# Editing a minibinder against phosphoadenosine phosphosulfate reductase

The target is a Rhodobacterales protein annotated as phosphoadenosine phosphosulfate reductase, possibly just one domain of it.

Target sequence: MLPDLETDLSGLPVDDWQASLDRIGEEHGYYERLGPGHAALFIDAGPRLMVSFETRDQIRRRPGARPRGFEMATRMGWSVLVLISDGPGWFRAPRVWGYVDRLVDEGFFEDFERVLFFGHHETGYAAAAYSVASPGARVLALRPVATLDPEIAGWDRRHLAARRLDFNSRYGYAPDMAEAAERVTVIFDPNHAADAVHAALFRRSNVARLRAAHAGSRLDPILEQAGALAPLLELAMEDRLDRAAFARIWRARRDNALYLRGLLRQLEQSGHPGRAERLCRHGLTTSEAQHFASKLKTPPVARPRPAGPVSRAG

Starting 68-residue binder: MRDDDFDDFFDEDFFEVIRELASKDPAFRKLYNFSRSIDDEDAFEKMFLRQLNKAADNGALDDLFEDD

The site centres on a largely nonpolar target helix carrying A193, A196, V197, A200 and L201, with W155 on a neighbouring loop and arginines around the rim. Residues numbered up to 68 below are the binder's; higher numbers are the target's. Every structure and binding outcome here comes from computation, not experiment.

## L49->H + D57->F + D68->A

Binder L49 rests on target L201, D57 pairs with R157, and D68 with R143 and R158. With these edits, the binder is predicted to end up binding far worse. No reliable pose emerges; losing acids beside arginines and making a nonpolar contact polar could both contribute.

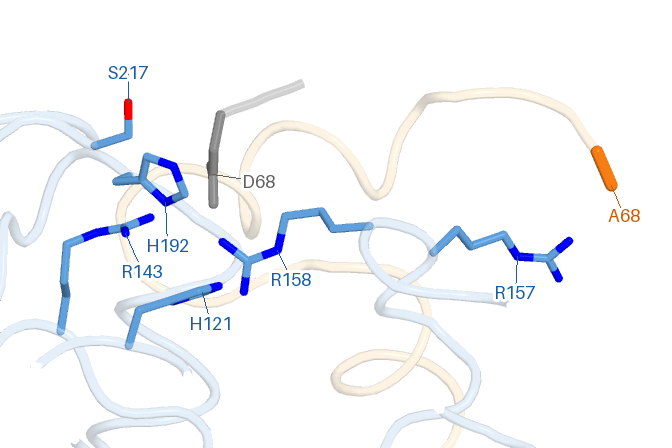
D68->A overlaid on the earlier pose near target R143, R158 and H192, with the old side chain gray, the new one orange and target residues blue. Dashes in these pictures mark polar contacts in a single prediction; only those that persist from model to model count as bonds in the text.

## N53->L + A56->W

N53 hydrogen-bonds to the target backbone at P150, E151, G154 and W155, while A56 sits against W155. The pair sharply weakens predicted binding, leaving no trustworthy pose. Leucine cannot make those hydrogen bonds, and tryptophan may not fit.

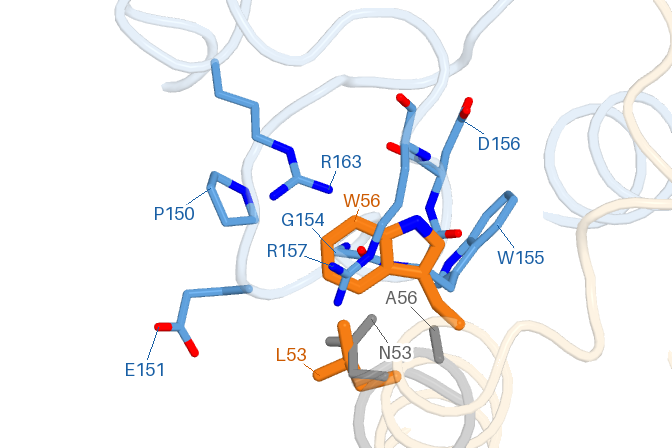
N53->L + A56->W overlaid on the earlier pose beside target P150, E151, G154 and W155.

## L21->Y + L52->M + N53->S

L21 covers A193 and A196, L52 touches W155 and V197, and N53 holds the target loop's backbone. One would expect this mutant to bind much more weakly than the working design. Its placement is uncertain; serine may fall short of the loop, though either companion could be responsible.

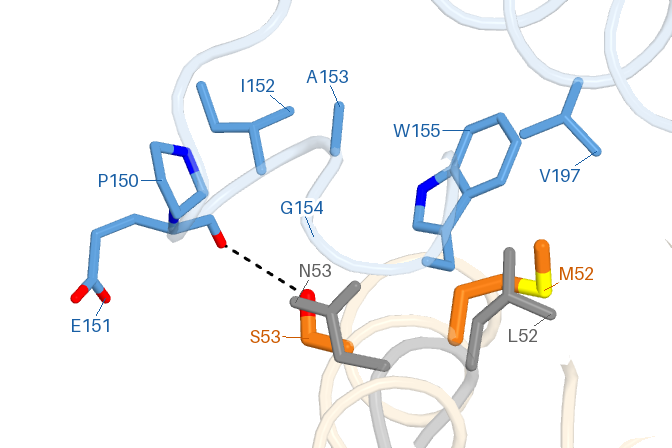
N53->S and L52->M near target P150, G154, W155 and V197.

## I18->L + K24->Q

I18 grazes V197 and A200, and K24 hydrogen-bonds to N191. After these edits, the binder is expected to bind about as before, so neither is kept. L18 and Q24 reproduce the old contacts, suggesting that N191 can do without a charged partner.

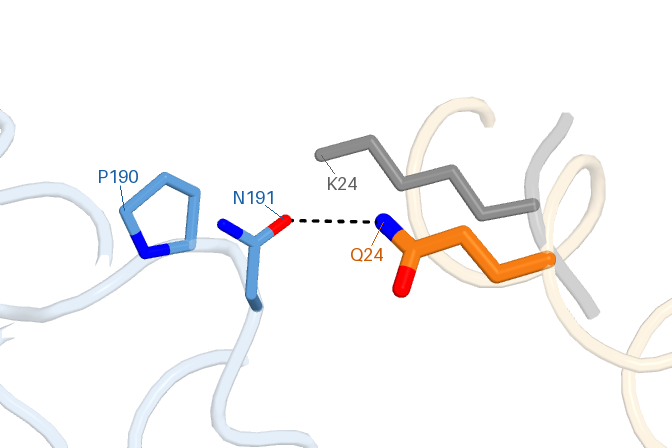
K24->Q beside target P190 and N191.

## E12->D + F14->Y + F65->Y

E12 pairs with R211 and R243, F14 lies on A200 and R203, and F65 nestles among W155, A193 and A194. For this mutant, predicted affinity declines. There is no dependable pose, but a shorter acid or hydroxyls in nonpolar surroundings could be costly.

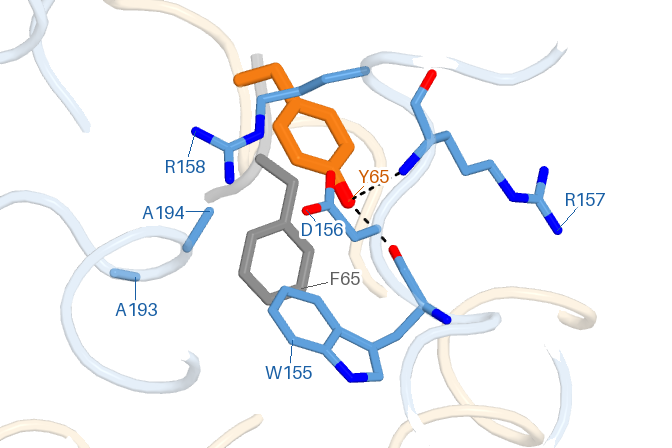
F65->Y near target W155, A193 and A194.

## D57->N

D57 forms a salt bridge with R157. In this mutant, predicted binding is essentially preserved, and the working design keeps D57. Asparagine hydrogen-bonds to the same arginine, so a polar partner apparently suffices.

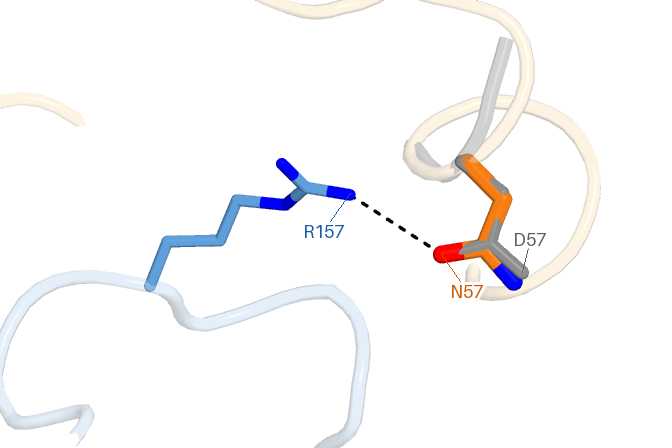
D57->N beside target R157.

## F14->S

F14, in the binder's first helix, leans on A200 and R203. With serine there, the binder ends up binding better in the model, and this becomes the working design. S14 still touches R203, and L49 gains contact with W155. Perhaps the ring hindered seating, as tyrosine might have too.

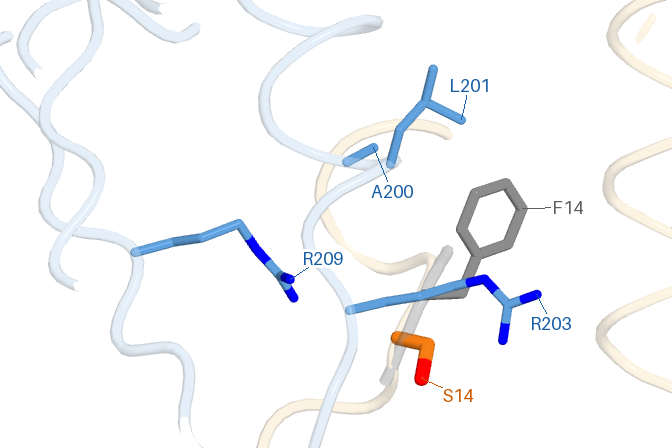
F14->S near target A200, L201, R203 and R209.

## D8->E + D11->T

Neither aspartate, in the binder's N-terminal loop, touches the target consistently. The pair strengthens predicted binding and joins S14 in the working design. The pose shifts and D67 settles against R158, but neither new residue makes a lasting contact, so the gain has no direct explanation.

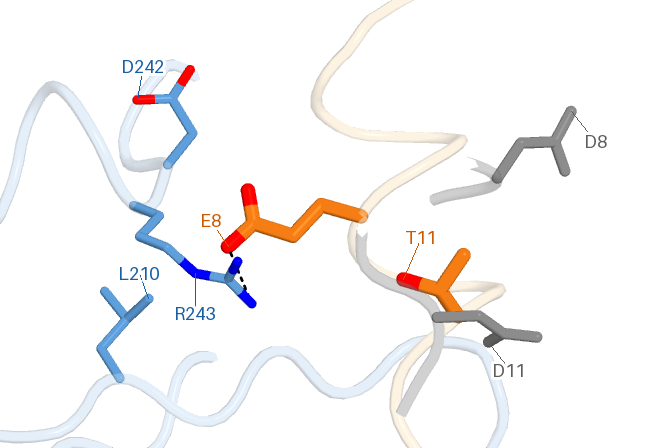
D8->E + D11->T near target L210, D242 and R243, with the old binder overlaid on the new pose.

## E41->G + L52->M + L64->F

E41 pairs with R203, L52 touches W155 and V197, and L64 meets A193. One would expect much weaker binding from this mutant. M52 and F64 keep their partners, but G41 loses R203 and the pose shifts. Glycine may also loosen the binder's third helix.

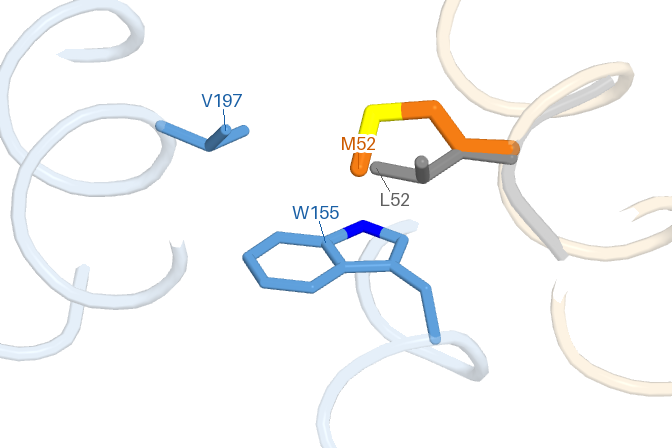
L52->M against target W155 and V197.

## D4->K + E45->Q

D4 has no regular partner, while E45 lies against L201 and pairs with R203. After these edits, the binder is predicted to bind more loosely. K4 stays unengaged, and Q45 trades the salt bridge for a hydrogen bond. Both edits make the binder less negative, which probably suits this arginine-rich site poorly.

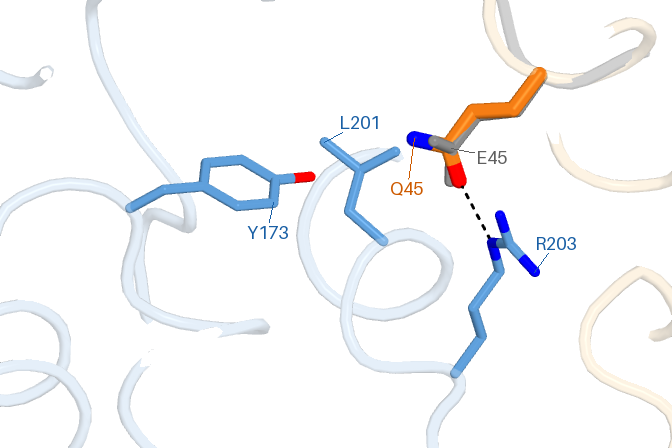
E45->Q near target Y173, L201 and R203.

## V17->L + D42->S

V17 fits among F188, A196 and A200, and D42 pairs with R203. For this mutant, computed affinity falls steeply. L17 keeps its neighbours, S42 lets go of R203, and the pose shifts. Extra bulk, lost charge or both may be responsible.

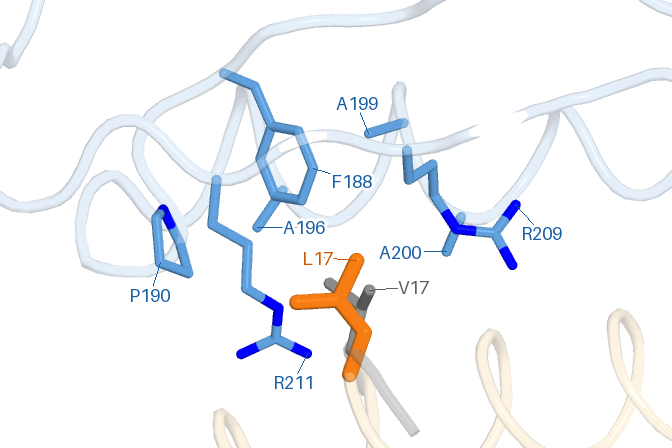
V17->L among target F188, A196 and A200.

## E20->R + E41->G + L64->F

E20 pairs with R211, E41 with R203, and L64 touches A193. Here predicted binding is greatly diminished. The binder adopts a different pose, with R20 hydrogen-bonding to the N191 backbone, G41 using its own backbone to reach R203, and F64 still on A193. Repulsion between R20 and R211 plausibly contributes.

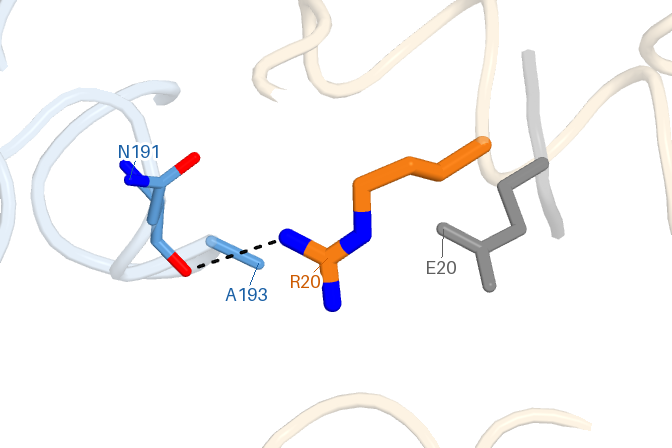
E20->R near target N191 and A193, with the old binder overlaid on the new pose.

## A56->L

A56 sits against W155. With leucine there, the binder is predicted to end up binding far worse, and no credible pose remains. This lone edit suggests there is little room beside the target loop, consistent with the earlier tryptophan mutant.

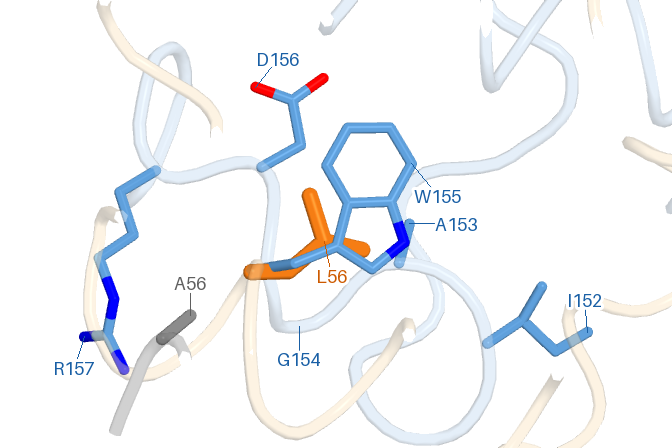
A56->L overlaid on the earlier pose beside target G154, W155 and R157.

## E20->R + L52->M

E20 pairs with R211, and L52 contacts W155 and V197. Together the edits greatly weaken predicted binding. In a shifted pose, M52 keeps its partners while R20 merely brushes N191. Charge reversal is again a reasonable suspect, but every M52 mutant has also fared badly, and neither edit is tested alone.

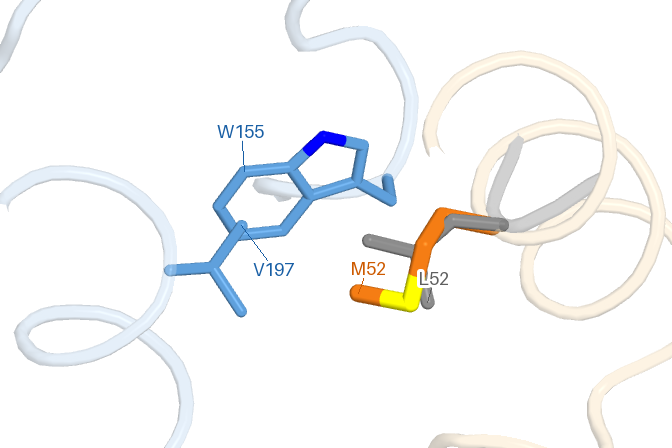
L52->M beside target W155 and V197.

## F9->L + F28->Y + E66->D

F9 has no persistent contact, F28 rests on V197, and E66 pairs with R312. One would expect this mutant to bind far more weakly than the working design. No convincing pose is found, leaving the cause open; a hydroxyl near nonpolar V197 is one possibility.

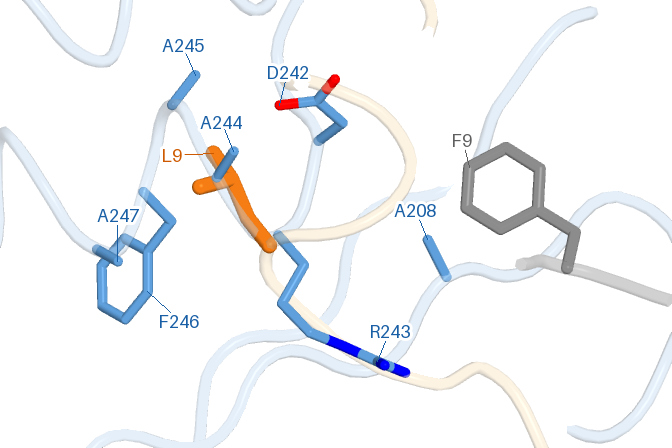
F9->L overlaid on the earlier pose near target R243, F246 and A247.

## F15->R + L21->I + D67->Y

F15 touches R203, and L21 covers A193 and A196. D67 pairs with R143 and R158 and hydrogen-bonds to H192. After these edits, the binder is predicted to bind more tightly, and all are carried forward. R15 makes no lasting contact, I21 keeps both alanines, and Y67 lies along R157 and R158 while hydrogen-bonding to the W155 backbone. F65 gains V197, and E41 loses its salt bridge. Tyrosine's fit against the arginines may explain the gain, though its share cannot be separated.

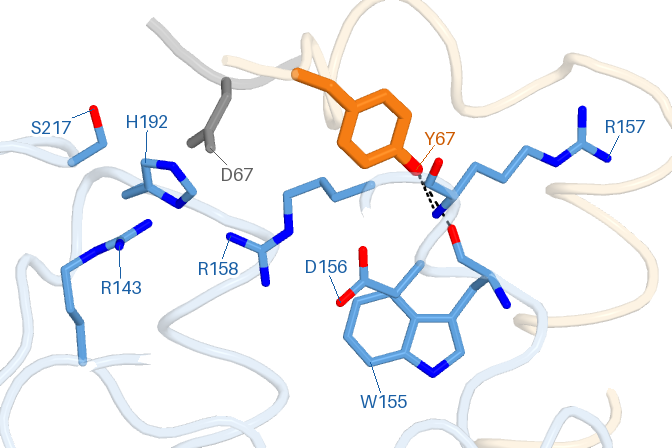
D67->Y near target W155, R157 and R158.

## What this target wants

The best design carries D8->E + D11->T + F14->S + F15->R + L21->I + D67->Y. It is predicted to bind far better than the start, with a confidently modelled interface.

Final sequence: MRDDDFDEFFTEDSREVIREIASKDPAFRKLYNFSRSIDDEDAFEKMFLRQLNKAADNGALDDLFEYD

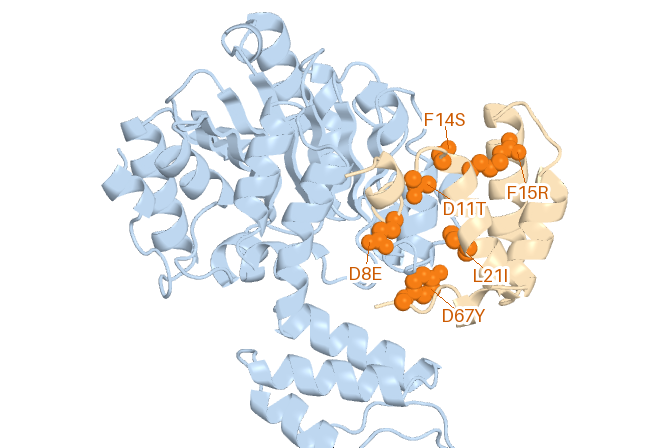
The final complex, with the target pale blue, the binder pale orange and side chains that differ from the start as orange spheres.

The predictions favor a nonpolar core: binder V17, I18, I21, F28, L49 and L64 over the target helix from A193 to L201, with L52, A56 and F65 around W155. Position 56 should stay small, and N53's amide suits the exposed backbone of that loop. Serine does better than phenylalanine at 14.

At the rim, they favor acids facing arginines, notably E20 at R211 and D42 and E45 at R203, although that evidence comes from combined edits. Charge is not needed everywhere: neutral amides are tolerated at 24 and 57, and the best design has tyrosine at 67. Its N-terminal loop also lies along the target strand, with backbone hydrogen bonds to R209 and R211, while F6, F9 and F10 cover the patch around L210, R243 and W250.

The clearest thing to avoid is bulk at 56. More tentatively, the predictions disfavor replacing N53, arginine at 20, methionine at 52, glycine at 41, and added hydroxyls on F28 or F65.